# Mutating an antibody Fv against a PilZ domain-containing protein

The target is a PilZ domain-containing protein from Methylobacteriaceae, possibly just one domain of it: MGGGLPPKRRRMPYGMGQVRTGSDECDLTFTVDLIGVRRDATRGLQAGDVLEVDLVAGAGASTAVCRTTDGATVGALAAFRGLVSLLGCLGQGVRFEALIEDVGATRCTVTVTRAEA

The starting design is an antibody Fv: VH: QVQLQQSGPRLVRPSQTLSLTCAISGDSVSKLYVWWSWIRQSPSRGLEWLGRTFYLGSWFNDYAVSVKSRITVNPDTSRNQFTLQLNSVTPEDTALYYCARDWLSGSSSSGATTDYWGQGTLVTVSS VL: QSALTQPASVSGSPGQSITISCTGTSSDVDEYSYVNWYQQHPDKAPKVLLYEDSKRASGVSSRFSGSKSGNTASLTISGLQAEDQADYHCSSYDSSGEQVFGGGTKLTVL

This is the structural model for those sequences.
């Protein structure tokens, strides 16, 4: 009968995100889990929605966050092998988008790809 | 070595505001991938998480549903500390209060590890 | 009702092994939720022993080990010593992102 738990999303293991490099050093593609996912920001999101990828700096380090078009922060990229390359490209002004593959109240998995003008 | 040093009054009257401060050494309140939390402990309730503040490109807060209407947790980057304010206290708020750092593992789901704790402040709310 | 259930007390003799259980009691803390373990001596703050079910925090003796099967996490202390007498707390984060704690287990070393 009904009432079973919904299936948990698949997680990419830490450091196991897949990075693909095209003919340009910034033609990157990878799938990664977000961490620190904001329940308020995931309301109304679904698979197939696209988020913006923004560089942020904290004390002694940088990372990237995914934001809705309204500017709400959904979460930060989990650490993975290609993160340093992505941060470098973002720092050069290259734009990236994050396609939502799976999203729940406090979880979000995205595929990050270079955005074209 | 990260150290968390708490300060604040130990006696608060009912209906007043409980205010505590947690000073951080060996780390920064604006460090990425960490949360700065308040947790309390009482004989009747055990350990009870109250709320957190953290920096992820902007400042965010999360509060336990049980205290959400009365709690504020604020960072102070200039003094490298964070504070707890709990309004309208009652004797049920009598507890040992801890500040803590939560570390967010990149391999975990939405959770963290509470890897550093302050020394604790016993706050009594007298009837 | 706590989302994590621990026995109120356990005891053992020096040199023995003991196990403390921590069971999720709701859908908000299940077999996919990581469990952390904290040790607390009297009049002291808790300190982390294990995180992500079984990983030892820095400086923690290999006598402390963790496992999880289904929605039950276990902390095992082998080669029990007098200084292991303390309270032990399991903890996790629920589906709303709130931290939750078990009720705690008092370990007595006889």
């Amino acid at each position: 009968m009904g009432g079973g738990l919904p299936p948990k999303r698949r997680r990419m293991p830490y450091g196991m995100g897949q990075v693909r490099t095209g003919s340009d050093e910034c033609d990157l593609t990878f799938t990664v889990d977000l961490i620190g996912v904001r329940r308020d920001a995931t309301r109304g999101l679904q698979a197939g929605d696209v988020l913006e990828v923004d560089l942020v700096a904290g004390a002694g380090a940088s990372t990237a966050v995914c934001r809705t078009t309204d500017g709400a922060t959904v979460g930060a990229l989990a650490a993975f092998r290609g993160l340093v390359s992505l941060l470098g490209c973002l720092g050069q002004g290259v734009r990236f988008e994050a396609l939502i593959e799976d999203v729940g109240a406090t979880r979000c998995t995205v595929t990050v790809t270079r955005a074209e003008a | 070595q990260v150290q968390l040093q708490q300060s604040g009054p130990r006696l608060v009257r009912p209906s007043q505001t409980l205010s505590l401060t947690c000073a951080i050494s060996g780390d920064s309140v604006s460090k990425l991938y960490v949360w700065w939390s308040w947790i309390r402990q009482s004989p009747s309730r055990g350990l009870e998480w109250l709320g957190r503040t953290f920096y992820l490109g902007s400042w965010f807060n999360d509060y336990a549903v049980s205290v959400k209407s009365r709690i504020t947790v604020n960072p102070d980057t200039s003094r490298n500390q964070f504070t707890l304010q709990l309004n309208s206290v009652t004797p049920e708020d009598t507890a040992l209060y801890y500040c803590a750092r939560d570390w967010l593992s990149g391999s975990s789901s939405s959770g963290a590890t509470t890897d550093y704790w302050g020394q604790g402040t016993l706050v009594t709310v007298s009837s | 009702q706590s989302a994590l259930t621990q026995p109120a007390s356990v005891s053992g003799s020096p040199g023995q092994s003991i196990t403390i259980s921590c069971t999720g009691t709701s859908s908000d803390v299940d077999e996919y939720s990581y469990v952390n373990w904290y040790q607390q001596h009297p009049d002291k703050a808790p300190k982390v022993l294990l995180y992500e079910d079984s990983k030892r925090a820095s400086g923690v003796s290999s006598r402390f080990s963790g496992s999880k099967s289904g929605n039950t996490a276990s902390l095992t202390i082998s080669g029990l010593q007098a200084e292991d007498q303390a309270d032990y707390h399991c903890s996790s984060y629920d589906s709303s992102g709130e931290q939750v704690f078990g009720g705690g287990t008092k370990l007595t070393v006889l």

Numbering is sequential along each chain, and binder residues are marked VH or VL. Every structure and binding effect here is computed, not measured.

VH makes most of the starting contacts. In CDR-H1, VH L32 rests against target G58, S62 and T63, while VH Y33 meets target I35 and T63. In CDR-H2, VH L56 covers target V65 and A76. Target R38 is surrounded by VH F54, F60, N61 and D62. VL adds a contact with target K8 and hydrogen bonds to target R39 and T106.

## VH Y33Q

Besides lying against target I35 and T63, VH Y33 hydrogen-bonds to target T63 and the backbone of target L77. Carrying VH Y33Q, the binder is predicted to attach less firmly than the starting design.

The mutant has no reliable pose. Glutamine can form hydrogen bonds, but it may be too polar a partner for the hydrophobic target I35.

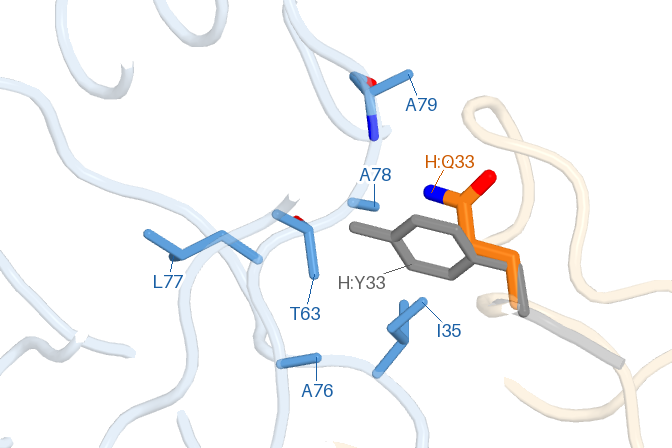
VH Y33Q near target I35, T63 and L77, with the old side chain gray, the new one orange and target residues blue. Each close-up shows one of several predicted models, with close polar atoms joined by dashes; a bond that most other predictions lack is treated as absent in the text.

## VH L32H

This mutation puts a polar ring where leucine meets target G58, S62 and T63. Given VH L32H, the binder is expected to bind far worse than the starting design.

Its placement on the target becomes uncertain. This patch of small residues probably suits leucine's aliphatic shape better than a flat, rigid histidine.

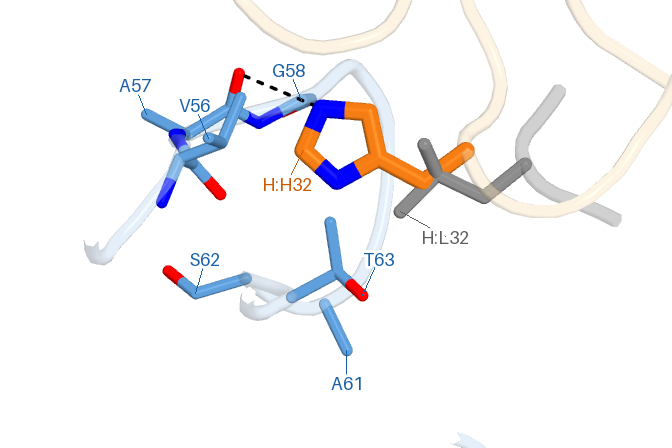
VH L32H beside target G58, S62 and T63.

## VH G57Q/S108F

VH G57 in CDR-H2 grazes target V56 and R67, and VH S108 in CDR-H3 just reaches target I35. In predicted binding, VH G57Q/S108F is a large step backward from the starting design.

No dependable pose emerges. Both mutations add bulk close to the target, so crowding is plausible, but either could be responsible.

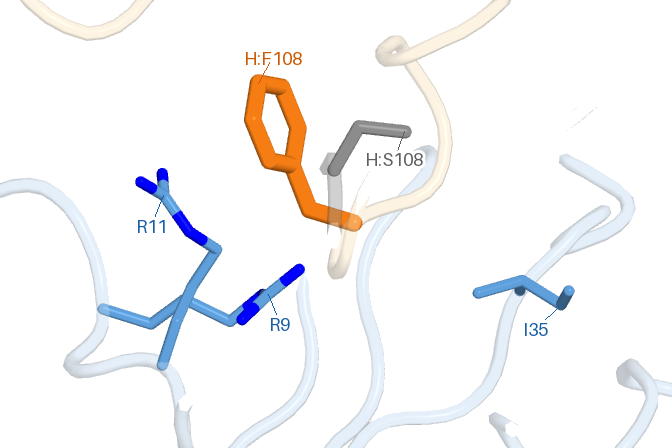
VH S108F laid onto the earlier design's pose, with target R9, R11 and I35.

## VH L32Y/F54V

Here the leucine on target G58, S62 and T63 grows, while the CDR-H2 phenylalanine against target R38 shrinks. Modelled binding with VH L32Y/F54V worsens sharply, so the starting design stays.

The new contacts cannot be assigned with confidence. The result echoes VH L32H and suggests that rings fit poorly there, although the valine may contribute too.

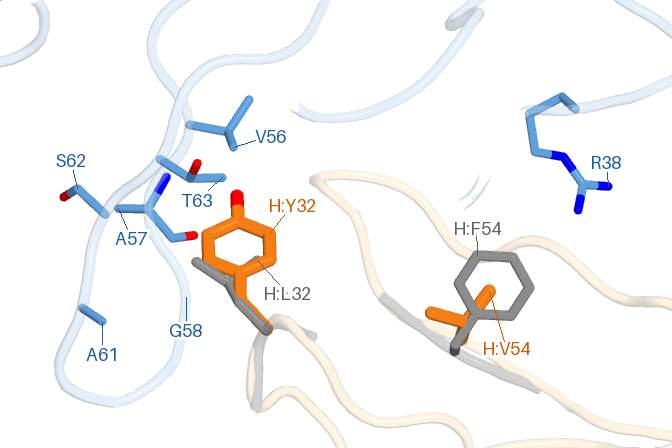
VH L32Y/F54V laid onto the earlier design's pose, with target R38, G58, S62 and T63.

## VH F54D

The ring against target R38 now becomes a short, negatively charged side chain. It would seem that VH F54D leaves predicted affinity higher, and this mutant becomes the best design so far.

The aspartate only brushes target R38, and the pose shifts. VH S30 gains a backbone-to-backbone hydrogen bond with target A59, VH L32 reaches target A61, and VH Y55 settles on target G58, while VL Y32 leaves target K8. The gain may come from this reseating, helped by a negative charge near the arginine.

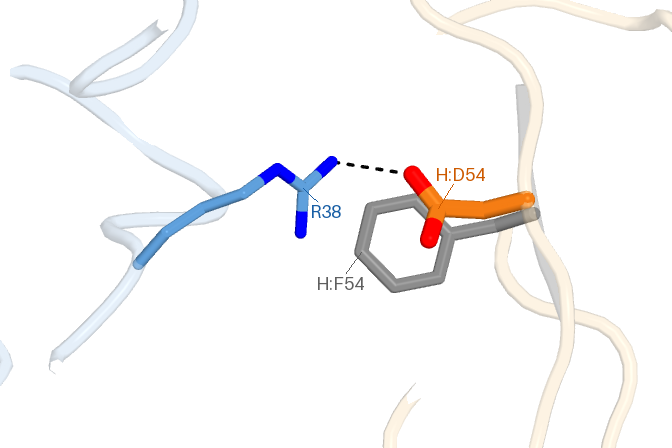
VH F54D next to target R38.

## VH Y55W / VL E31Y

VH Y55 in CDR-H2 lies on target G58, whereas VL E31 in CDR-L1 has no lasting contact. Carrying VH Y55W and VL E31Y, the binder is predicted to attach more firmly, and both join VH F54D in the best design so far.

VH W55 hydrogen-bonds to the backbone of target A57. VL Y31 lies against target A105 and T106 and hydrogen-bonds to the latter's backbone. Each aromatic side chain offers a donor that could suit exposed backbone, but their contributions cannot be separated.

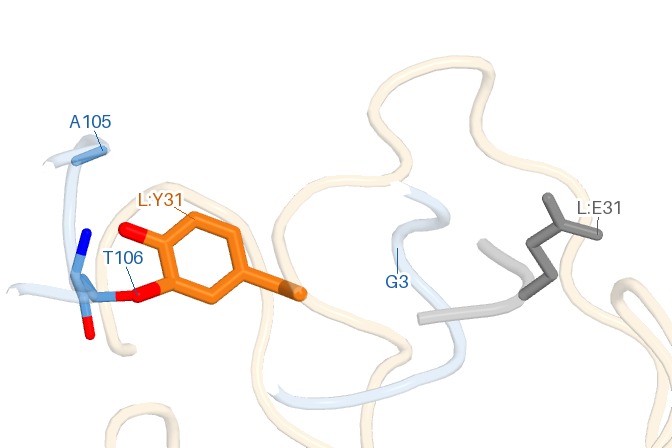
VL E31Y near target A105 and T106, with the old binder laid onto the new pose.

## VL D30T/Y34F

Neither of these CDR-L1 residues touches the target consistently. Given VL D30T/Y34F, the binder is expected to bind worse than the best design so far.

The replacements make no steady contact either, so the interface does not explain the loss.

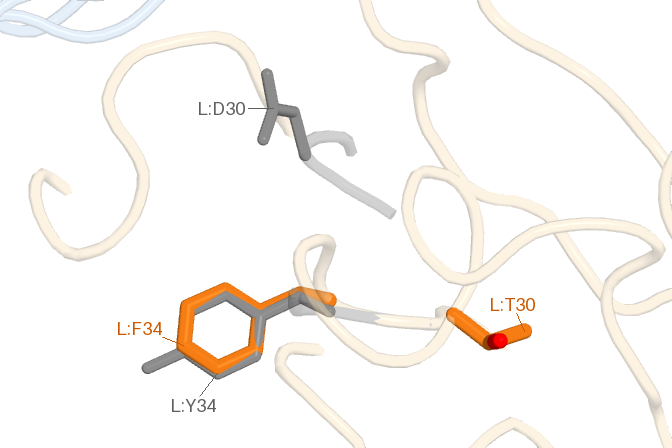
VL D30T/Y34F, with the old binder laid onto the new pose and no target residue close enough to draw.

## VL Y34L

VL Y34, which has no stable partner on the target, now changes alone. In predicted binding, VL Y34L is neither a gain nor a loss against the best design so far, and it is not kept.

Leucine also stays unengaged, suggesting that the aromatic ring is dispensable here.

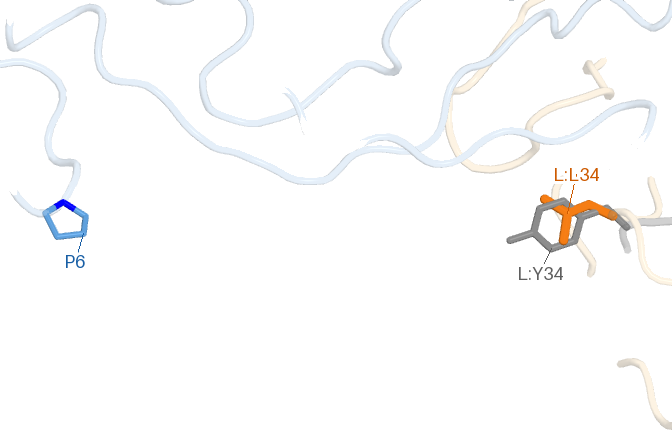
VL Y34L with target P6.

## VH K31V / VL D30T

VH K31 in CDR-H1 skims target A59, and VL D30 has no regular contact. Computed binding with VH K31V and VL D30T worsens relative to the best design so far.

The new residues engage the target no more than the old, and VH L32 loses target A61. VL D30T has now appeared in two poorer mutants, which casts suspicion on it without isolating it.

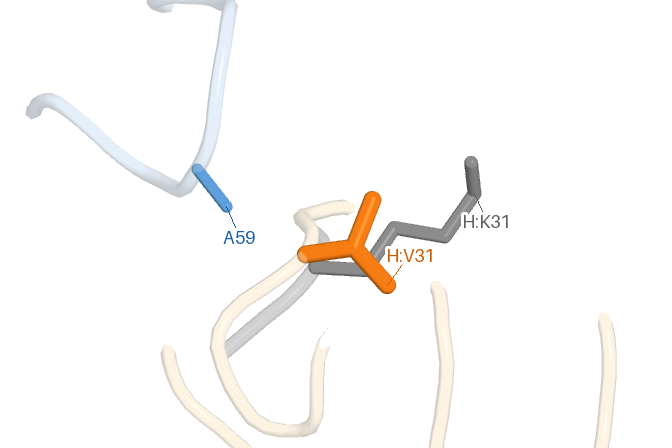
VH K31V beside target A59.

## VH F60E/S108V

VH F60 in CDR-H2 leans on target R38 and T73, while VH S108 grazes target I35. It would seem that VH F60E/S108V leaves predicted affinity about where it was, so the best design so far stands.

The pose shifts. VH E60 keeps target R38 but loses target T73 and sits near the like-charged target D40, and VH V108 remains marginal. The salt bridge to target R38 passes from VH D62 to VH D54, which adds a backbone hydrogen bond, and VH L56 picks up target G75. These gains and losses may cancel.

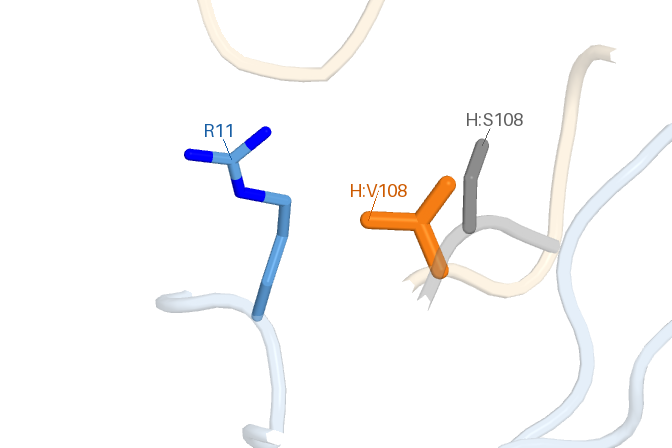
VH S108V with target R11.

## VH W55K/G106V

VH W55 hydrogen-bonds to the backbone of target A57, and VH G106 in CDR-H3 lightly touches target I35 and A78. Carrying VH W55K/G106V, the binder is predicted to attach far less firmly than the best design so far.

The lysine only skims target A57, and the valine target I35. VH Y33 gains target A78, but VH S30 loses its backbone bond to target A59. The lost hydrogen bonds could explain the drop, as could reduced loop flexibility without the glycine.

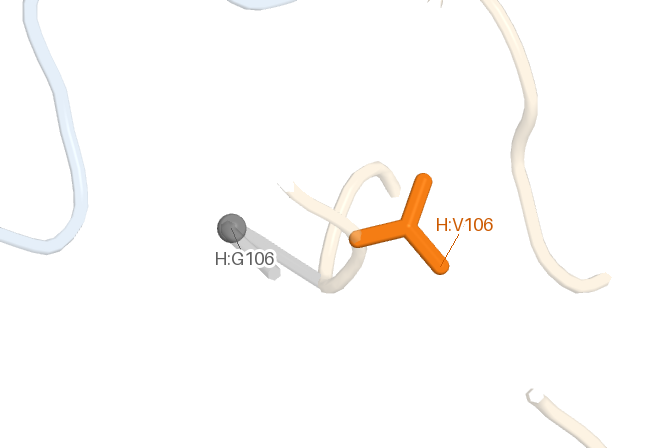
VH G106V, with the old binder laid onto the new pose and no target residue near enough to show.

## VL S33N

VL S33 in CDR-L1 makes no persistent contact. Given VL S33N, the binder is expected to bind much like the best design so far, and the serine stays.

Asparagine finds no steady partner either. A hydrogen bond appears between the VH N61 backbone and target R38, with no evident benefit.

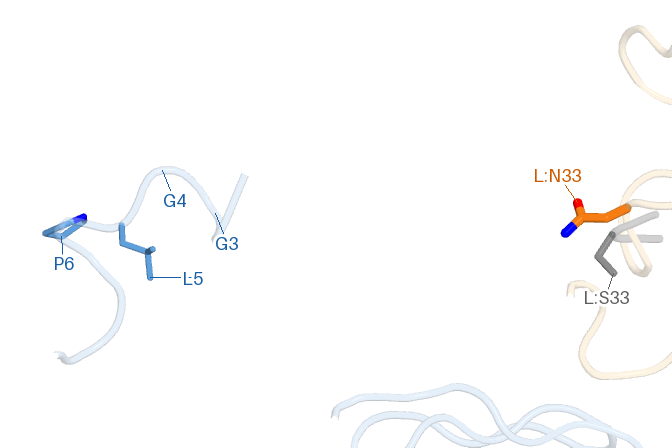
VL S33N with target G3, G4, L5 and P6.

## VH Y33L

VH Y33 still contacts target I35 and T63, with hydrogen bonds to target T63 and the target L77 backbone. In predicted binding, VH Y33L is an improvement over the best design so far, and it is carried forward.

Leucine keeps only the contact with target I35. Since glutamine fares worse here, albeit in the starting design, hydrophobic fit appears to matter more than hydrogen bonding.

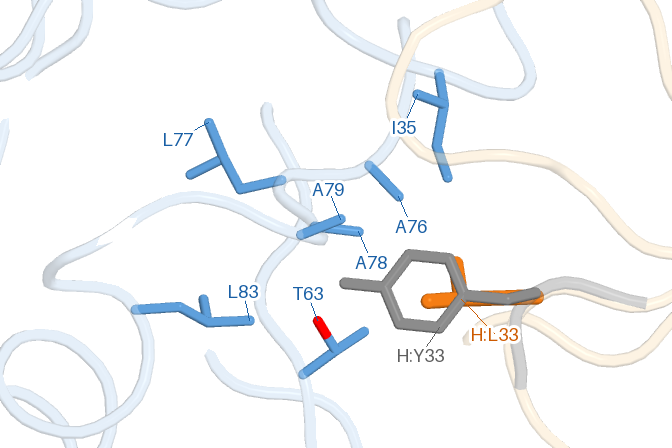
VH Y33L near target I35, T63 and L77.

## VH S28F

VH S28 in CDR-H1 only just reaches target A59. Modelled binding with VH S28F holds near the level of the best design so far, and the mutation is not kept.

Phenylalanine does settle against target A59, but an alanine may offer too little surface to matter.

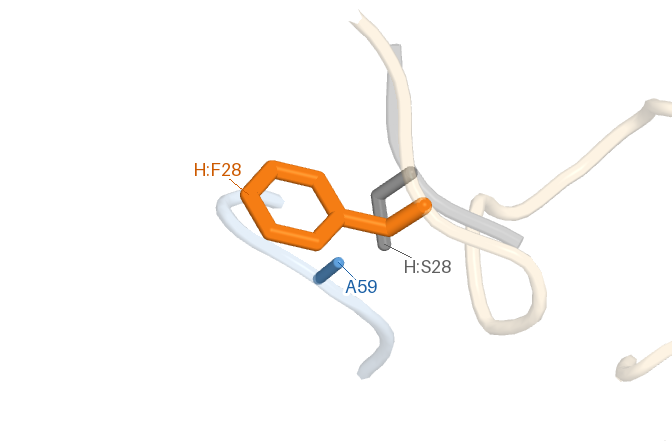
VH S28F beside target A59.

## VL K55S

VL K55 in CDR-L2 has no sustained contact. It would seem that VL K55S leaves predicted affinity essentially unchanged, so the best design so far stays.

Serine is equally unengaged, suggesting that this positive charge contributes little.

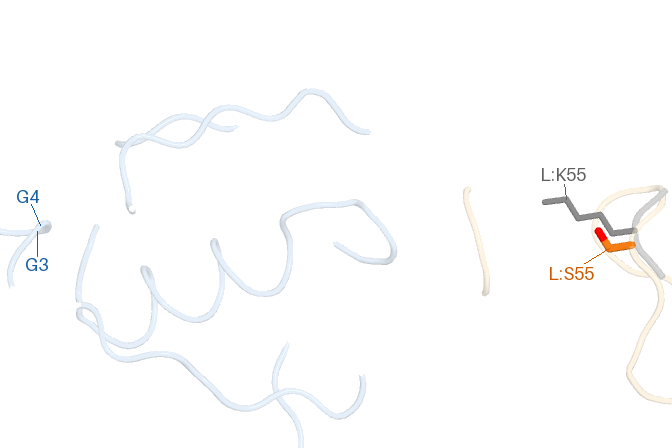
VL K55S with target G3 and G4.

## The final design: VH Y33L/F54D/Y55W with VL E31Y

The overall best design has a confidently modelled interface and is predicted to bind far better than the start: VH: QVQLQQSGPRLVRPSQTLSLTCAISGDSVSKLLVWWSWIRQSPSRGLEWLGRTDWLGSWFNDYAVSVKSRITVNPDTSRNQFTLQLNSVTPEDTALYYCARDWLSGSSSSGATTDYWGQGTLVTVSS VL: QSALTQPASVSGSPGQSITISCTGTSSDVDYYSYVNWYQQHPDKAPKVLLYEDSKRASGVSSRFSGSKSGNTASLTISGLQAEDQADYHCSSYDSSGEQVFGGGTKLTVL

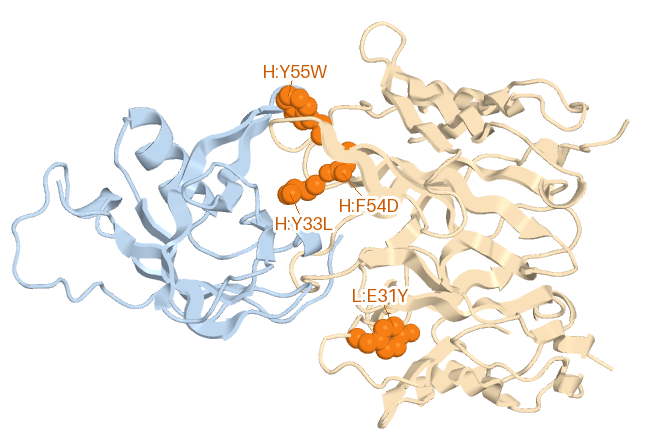
The final complex, with the target pale blue, the binder pale orange and the mutated side chains as orange spheres.

## What this target wants

The predictions favor aliphatic side chains on the target's small and hydrophobic residues. VH L32 covers target A57, G58 and A61 through T63, VH L33 and L104 share target I35, and VH L56 meets target V65 and A76.

They also favor hydrogen bonds to target backbone: VH W55 bonds to target A57, and the VH S109 backbone pairs with target G36 and V37. VH S109 and S110 also rest on target R107 and T106, respectively. Around target R38, the preferred arrangement combines the ring of VH F60, a salt bridge from VH D62 and a small acidic residue at VH 54. VL Y31 is less certain, since it arrives with VH W55 and is not among the final model's main contacts.

The predictions argue against rings at VH 32 and glutamine at VH 33. More tentatively, because the evidence comes from paired mutations, they discourage replacing VH W55 or VL D30, or enlarging VH G57 or G106.